A lone phenylalanine supplied the only aromatic ring at this site on the molybdopterin synthase sulfur carrier subunit from Chloroflexota. It sat on a helix beside an exposed strand, among leucines and isoleucines bordered by charged residues. The binder was a nanobody, numbered here sequentially along its chain and not by an antibody scheme. All structures and outcomes below were computed, and experiments might show something different.

Target sequence: MIKITIKFFAKIKEDIGHNEIELLLKSPTRISKVLEIISKDFGVDINSRKNYMYAKNLEYCKTSEILEDKDELAIIPPVSGGNQ

Starting nanobody: EVQLVESGGRLVRTGGSLRLSCAASGFGSSIDSVGWFRQAPGKEREVVAAIGVSDGTTWHADSVKGRFTISRDNAKNTVYLQMNSLKPEDTAVYYCAADVRETLYLRNPKYWGQGTQVTVSS

A model of the two together, with the target as the first chain:
Amino acid sequence: MIKITIKFFAKIKEDIGHNEIELLLKSPTRISKVLEIISKDFGVDINSRKNYMYAKNLEYCKTSEILEDKDELAIIPPVSGGNQ
Amino acid sequence: EVQLVESGGRLVRTGGSLRLSCAASGFGSSIDSVGWFRQAPGKEREVVAAIGVSDGTTWHADSVKGRFTISRDNAKNTVYLQMNSLKPEDTAVYYCAADVRETLYLRNPKYWGQGTQVTVSS
């Protein structure tokens, strides 16, 4: 079991209602699985289909990566107006 | 509906031991994870340990590792916190909390117990 922190920015932060959350998860857990859980629980679409960027411990990462205890995951939405 | 009831909190001396119990009822068999939290006067509530009900995996905060041990008895729908080498800093109200999903959210877990007081005297 692992404890992680998820940080939300810009519109995602407003839609979730928190700048960050902490949660305990069974391990091993991929970032993609966590995104599905959070999207469902908060009713906010934060998965990779929206060209979001993700950073694990301040480094850009793929959603296929495994989270470890004390990891921090940042969810960064695309810049508004940058894609038409 | 899940109901959680803590028990076992009492006054103990520094260096003593205590076991807390968290009995689950209602839809207790659907609970996926249980956490023990504590709140000292004037402090924010903090998670100290957690256990996955189905697989028995555990997590312990650094401040209690080697002293506290979370465990379960699924036949009784009960989770325990064994507290050894108690210090005055461990004085707090201890709460169990649970969720029915794969995730225990630490700010606002789905279900809370009423709490049990632990007091450690010098």

In the starting model, the nanobody's CDR3 loop ran along the target's strand, with Leu104 and Leu106 pairing backbone to backbone with target Leu24 and Glu22. Between them, Tyr105 reached toward target Phe42. Trp59 of CDR2 covered the target's N-terminus, and framework Asp62 formed a salt bridge with target Lys70.

Trial 1 put phenylalanine in place of Asp32 in CDR1 and tyrosine in place of Leu106. The aspartate had formed a salt bridge with target Lys26, while the leucine lay against target Lys3, Glu22, Leu23 and Leu24. Predicted binding was greatly reduced. Phe32 found no lasting partner, Tyr106 lost Leu23 and the backbone bond to Glu22, and neighbouring Tyr105 lost target Ile21 and Ile38. The larger ring may have disturbed the strand pairing, though the missing salt bridge could also have mattered.

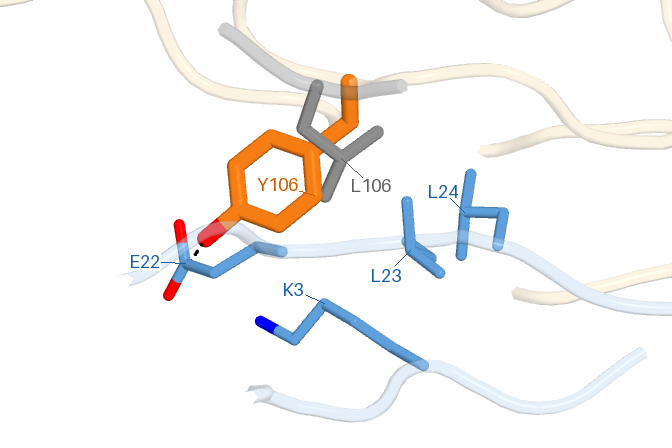
Tyrosine in place of Leu106 near target Lys3, Glu22, Leu23 and Leu24, with the old side chain gray, the new one orange and target residues blue. In every panel, a dashed line is a polar contact in that particular model; the text goes by what most predictions agree on, which may be fewer bonds.

Trial 2 placed asparagine in place of Tyr105, which had nestled among target Ile21, Leu23, Ile38, Asp41 and Phe42 and hydrogen-bonded to Asp41. The variant ranked worse than the running best, still the starting design. Asn105 retained only Leu23, and the binder's Leu106 lost its contact with that residue. A short polar amide probably could not fill the hydrophobic space between strand and helix.

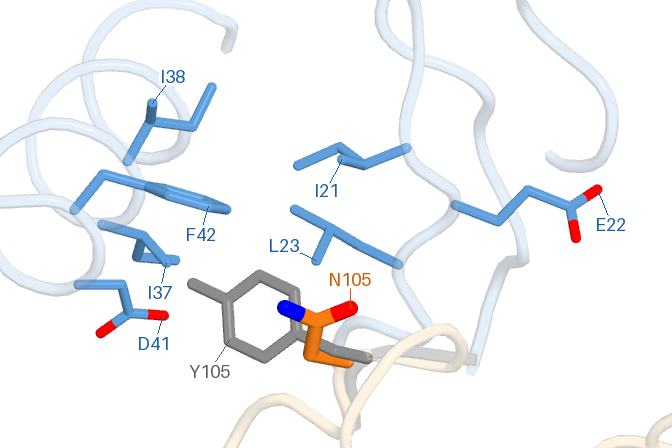
Asparagine in place of Tyr105, with target Ile21, Leu23, Ile38, Asp41 and Phe42.

Trial 3 combined glutamine in place of Asp32, the partner of target Lys26, with alanine in place of Trp59. The tryptophan had covered target Met1, Ile2, Lys3 and Leu24 and hydrogen-bonded to Asp69. Predicted affinity fell sharply, and the nanobody could not be placed reliably on the target. Shrinking a broad indole to a methyl group plausibly removed an anchor, but a charge was lost at the same time.

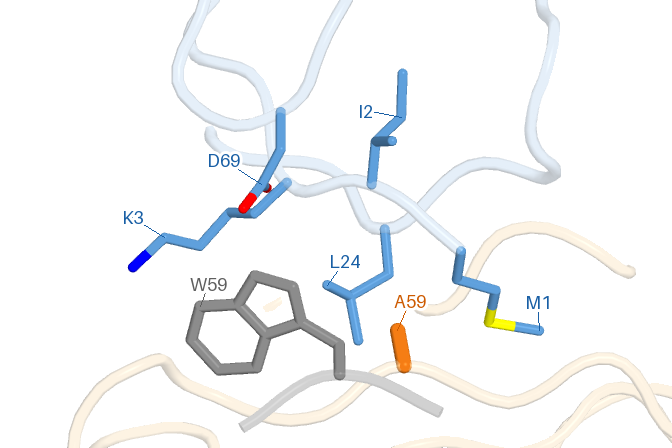
Alanine in place of Trp59, with target Met1, Ile2, Lys3, Leu24 and Asp69.

Trial 4 introduced methionine in place of Ala50 and phenylalanine in place of Asp55, both in CDR2. The alanine had grazed target Met1 and Leu24, and the aspartate target Lys26. The result was a large predicted loss, with no trustworthy arrangement of the complex. Methionine may have been too long for the space at position 50, although neither edit was tested alone.

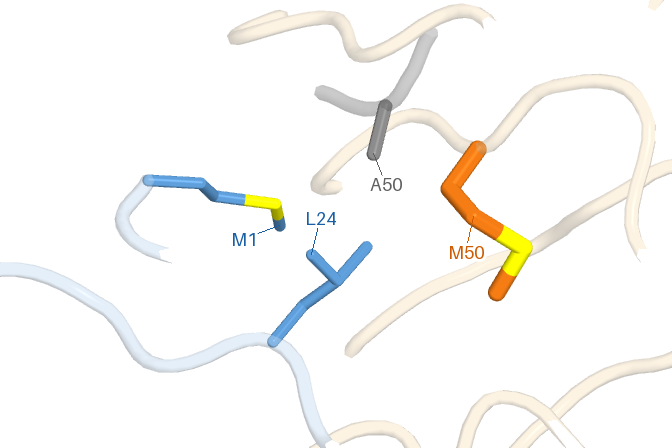
Methionine in place of Ala50, beside target Met1 and Leu24.

Trial 5 used phenylalanine in place of Thr57 in CDR2 and lysine in place of Arg107 in CDR3. The threonine had lightly touched target Met1, and the arginine target His18, Glu20 and Glu22. This variant was expected to be a weaker binder. Phe57 only skimmed target Met1 and Lys26, and Lys107 only Glu20. Elsewhere, Thr103 gained target Ile37 while Leu106 lost target Leu23, suggesting a shift in CDR3 that could not be assigned to either edit.

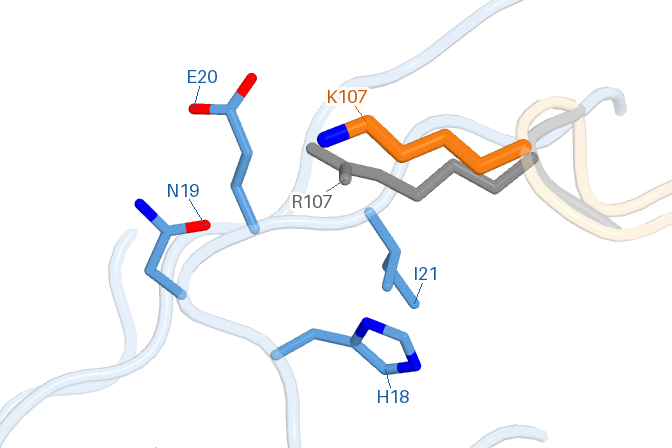
Lysine in place of Arg107, near target His18, Asn19, Glu20 and Ile21.

Trial 6 set valine in place of Trp59 and arginine in place of Tyr105, changing the rings that met the target's N-terminus and the patch around its Phe42. The design ranked far worse, and its position on the target was uncertain. Valine offers much less surface than tryptophan, and arginine's charge is costly to bury, so both edits may have contributed.

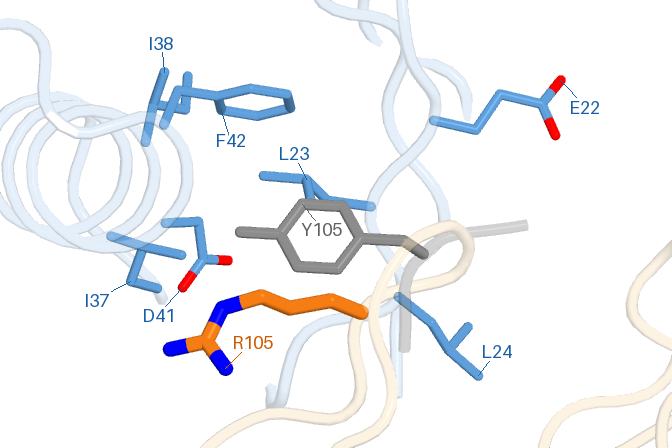
Arginine in place of Tyr105, with target Leu23, Ile37, Ile38, Asp41 and Phe42.

Trial 7 tested threonine in place of Ile51, a CDR2 residue in marginal contact with target Met1. Predicted binding was essentially unchanged, and the starting design remained the running best. Thr51 kept the same faint contact, suggesting that this side chain contributed little to the interface. Leu106 again lost target Leu23, this time without evident cost.

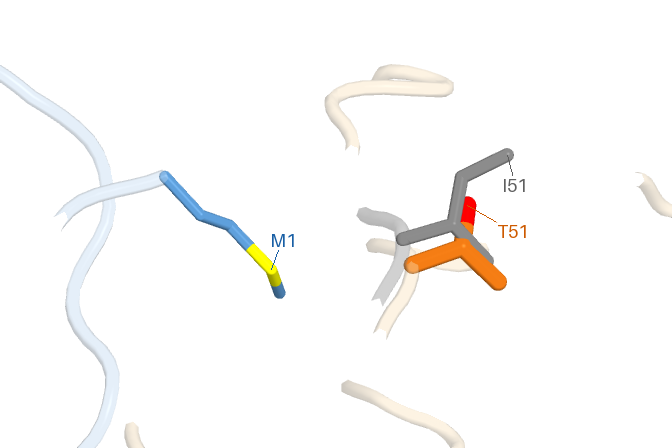
Threonine in place of Ile51, beside target Met1.

Trial 8 put threonine in place of Gly28, a CDR1 residue with no persistent target contact. Predicted affinity rose sharply, and this variant became the running best. Thr28 had no stable partner on the target either, so the contacts did not explain the gain. Threonine allows fewer backbone conformations than glycine and might have steadied the loop.

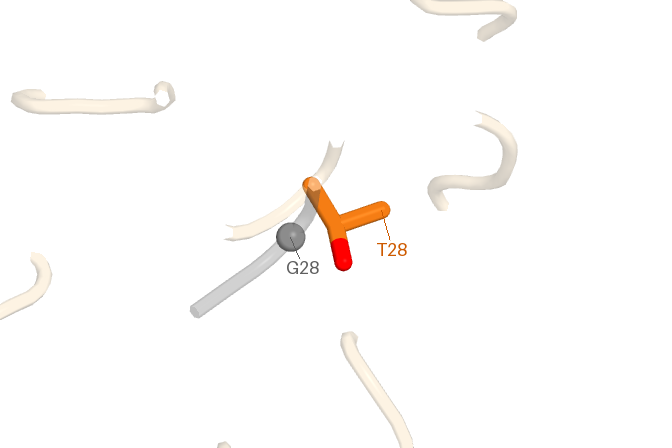
Threonine in place of Gly28, with no target residue close enough to draw.

Trial 9, with Thr28 carried forward, tried phenylalanine in place of Leu104, which had rested against target Leu24 and bonded to its backbone. The variant ranked about the same and was not kept. Phe104 preserved both interactions. Nearby, Thr103 exchanged a hydrogen bond to the backbone of target Leu24 for packing against Leu25, and Glu102 lost its salt bridge with target Lys33. Position 104 apparently had room for a larger hydrophobic group.

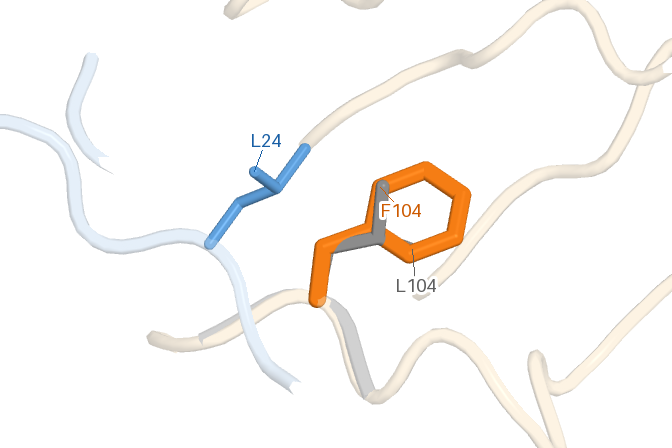
Phenylalanine in place of Leu104, beside target Leu24.

Trial 10 paired isoleucine in place of Leu104 with proline in place of Tyr105. The old residues had held target Leu24 and the hydrophobic patch, respectively. Predicted binding was greatly reduced, and no dependable model of the complex emerged. Proline lacks tyrosine's reach and fits poorly in a paired strand, making it the likelier cause, though isoleucine's branching near the backbone could have added strain.

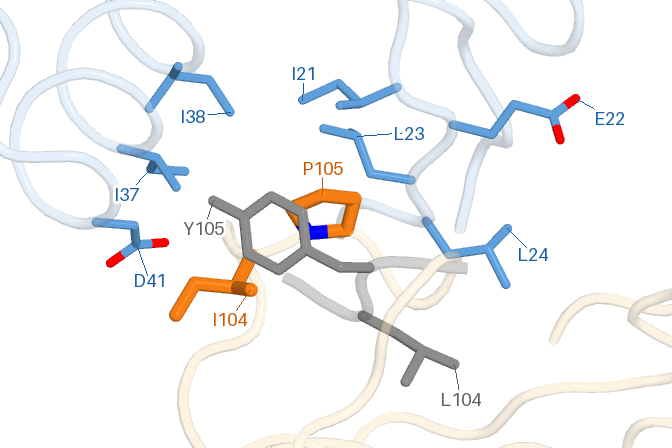
Isoleucine in place of Leu104 and proline in place of Tyr105, laid onto the earlier design's pose near target Ile21, Leu23, Leu24, Ile38 and Asp41.

Trial 11 introduced serine in place of Thr58 in CDR2 and serine in place of Lys110 in CDR3. The threonine had shared a backbone hydrogen bond with target Met1, whereas the lysine had no regular partner. Predicted binding improved, and both edits entered the running best. Ser58 only brushed Met1, and Ser110 made no lasting contact. The contacts thus offered no explanation, and neither edit could be credited alone.

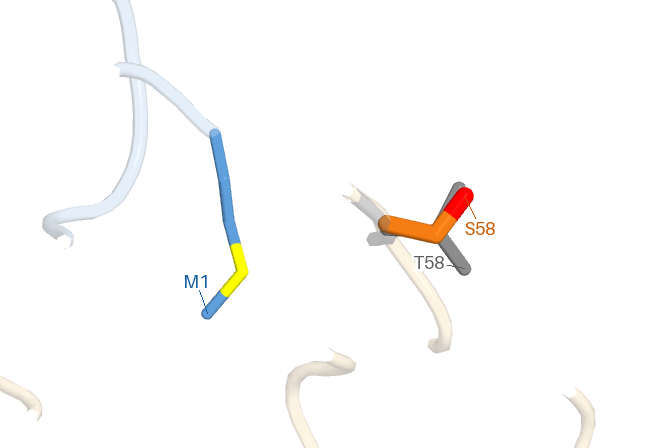
Serine in place of Thr58, beside target Met1.

Trial 12 put threonine back in place of Ser58, at the fringe of target Met1, and asparagine in place of Leu106, which had contacted target Lys3, Glu22, Leu23 and Leu24. A large predicted loss followed. Thr58 merely grazed Met1. Asn106 kept the backbone bond and packing with Glu22 and added a hydrogen bond to it, but lost the other partners. Elsewhere, framework Val47 gained target Leu24 and Thr103 gained target Leu23. The new polar bond probably could not repay the lost leucine packing, although the reversal at position 58 may have shared the cost.

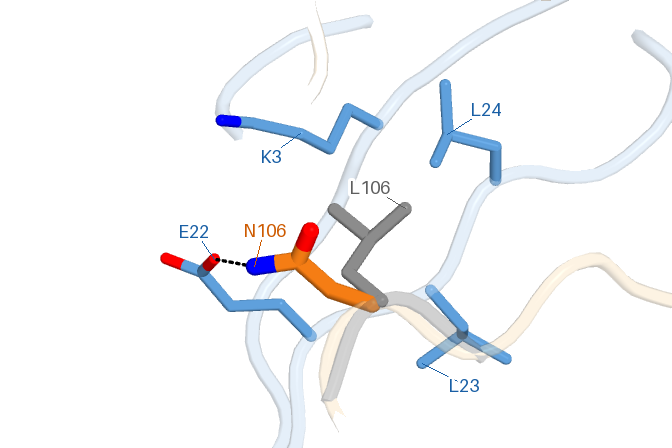
Asparagine in place of Leu106, with target Lys3, Glu22, Leu23 and Leu24.

Trial 13 tested arginine in place of Tyr105 on its own, at the ring that spanned target Ile21, Leu23, Ile38, Asp41 and Phe42. The variant was expected to be a much weaker binder. Arg105 held only Leu23, Thr103 lost its bond to the backbone of target Leu24, and Leu106 lost target Leu23. Arg101 gained a salt bridge with target Asp41, but Arg105 formed none. As with asparagine, the patch seemed to reject a polar replacement for the ring, and this edit might alone have sufficed for the loss in trial 6.

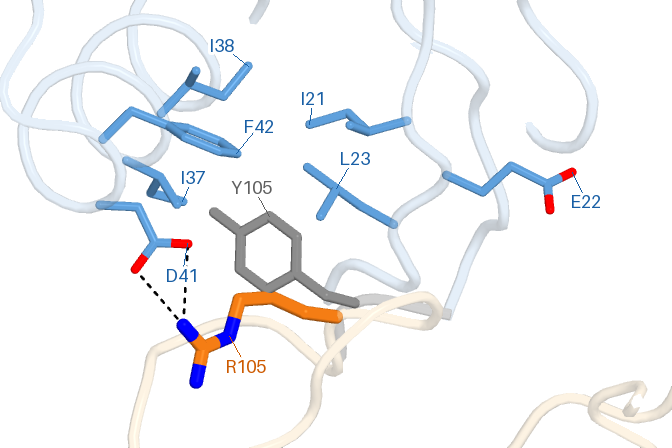
Arginine in place of Tyr105, with target Ile21, Leu23, Ile38, Asp41 and Phe42.

Trial 14 used aspartate in place of Ser54, a CDR2 residue that only just reached target Lys26 in the running best. Predicted affinity stayed about level, and the edit was not carried forward. Despite the opposite charge nearby, Asp54 made no steady contact. Both groups may have been as well served by water as by each other.

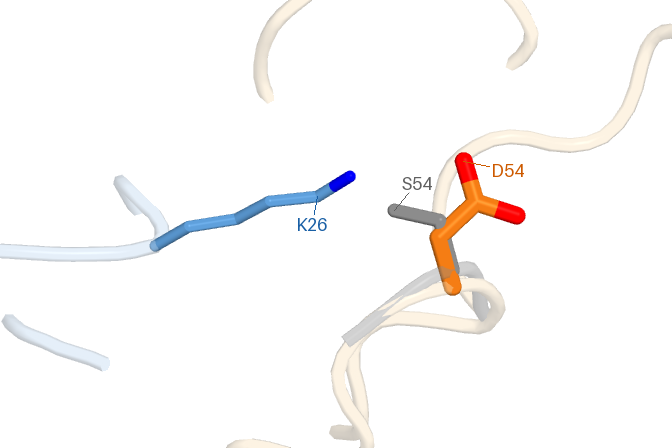
Aspartate in place of Ser54, near target Lys26.

Trial 15 combined lysine in place of Gly52 in CDR2 with serine in place of Leu104. The glycine had skimmed target Met1, and the leucine had met target Leu24 through both packing and backbone pairing. The design ranked far worse, with a placement too uncertain to interpret. Lysine may have crowded the target's N-terminus, while serine lacked the hydrophobic surface that leucine and phenylalanine shared.

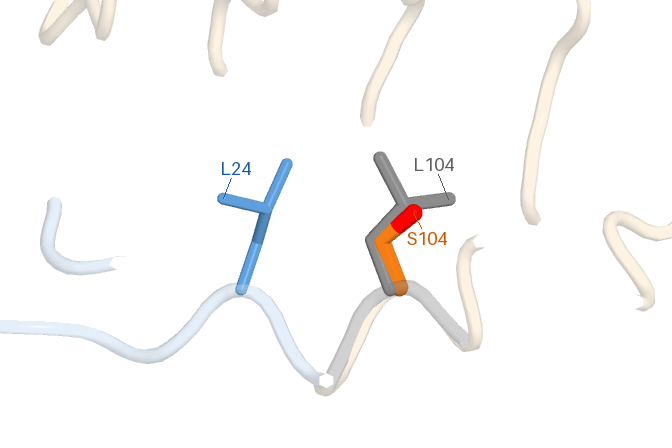
Serine in place of Leu104, beside target Leu24.

Trial 16 set leucine in place of Asp55 and alanine in place of Thr103. The aspartate had lightly touched target Lys26, and the CDR3 threonine had hydrogen-bonded to the backbone of target Leu24. There was a predicted gain, and the variant became the running best. Leu55 still only grazed Lys26, while Ala103 settled against target Leu23 and Leu25. A small nonpolar side chain may have suited those leucines, but the two edits were not separated.

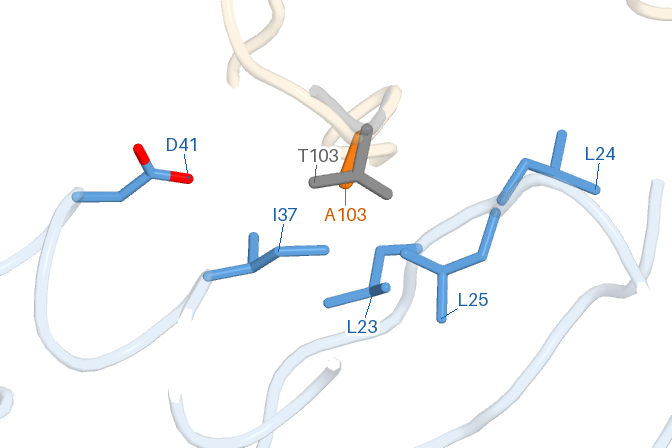
Alanine in place of Thr103, with target Leu23, Leu24, Leu25, Ile37 and Asp41.

The best design overall carried threonine in place of Gly28, leucine in place of Asp55, serine in place of Thr58, alanine in place of Thr103 and serine in place of Lys110. It ranked far better than the start, and its interface was modelled with confidence.

Final nanobody: EVQLVESGGRLVRTGGSLRLSCAASGFTSSIDSVGWFRQAPGKEREVVAAIGVSLGTSWHADSVKGRFTISRDNAKNTVYLQMNSLKPEDTAVYYCAADVREALYLRNPSYWGQGTQVTVSS

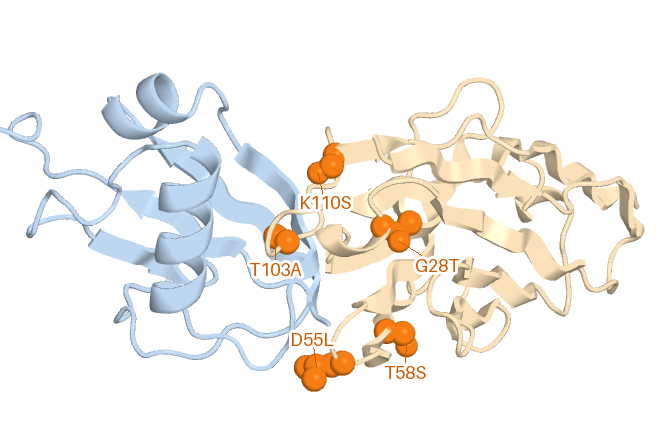
The whole final complex, with the target pale blue, the binder pale orange and side chains that differ from the start as orange spheres.

Taken together, the predictions favored a CDR3 that paired with the backbone of target Glu22 and Leu24 and covered the adjoining hydrophobic surface. That meant tyrosine at binder position 105, reaching target Phe42 and bonding to Asp41, with leucine at 106 and leucine or phenylalanine at 104. Alanine fitted at 103. The best design also kept Trp59 and a small Ala50 against the target's N-terminus, Arg101 against target Asp41, and salt bridges from Glu102 and Asp62 to target Lys33 and Lys70, respectively. Away from the contacts, threonine was strongly preferred to glycine at 28.

The predictions argued most directly against asparagine or arginine at binder position 105. With less certainty, because the edits came in pairs, they also disfavored proline there, tyrosine or asparagine at 106, serine at 104, a smaller residue at 59, long side chains at 50 or 52, and the removal of Asp32.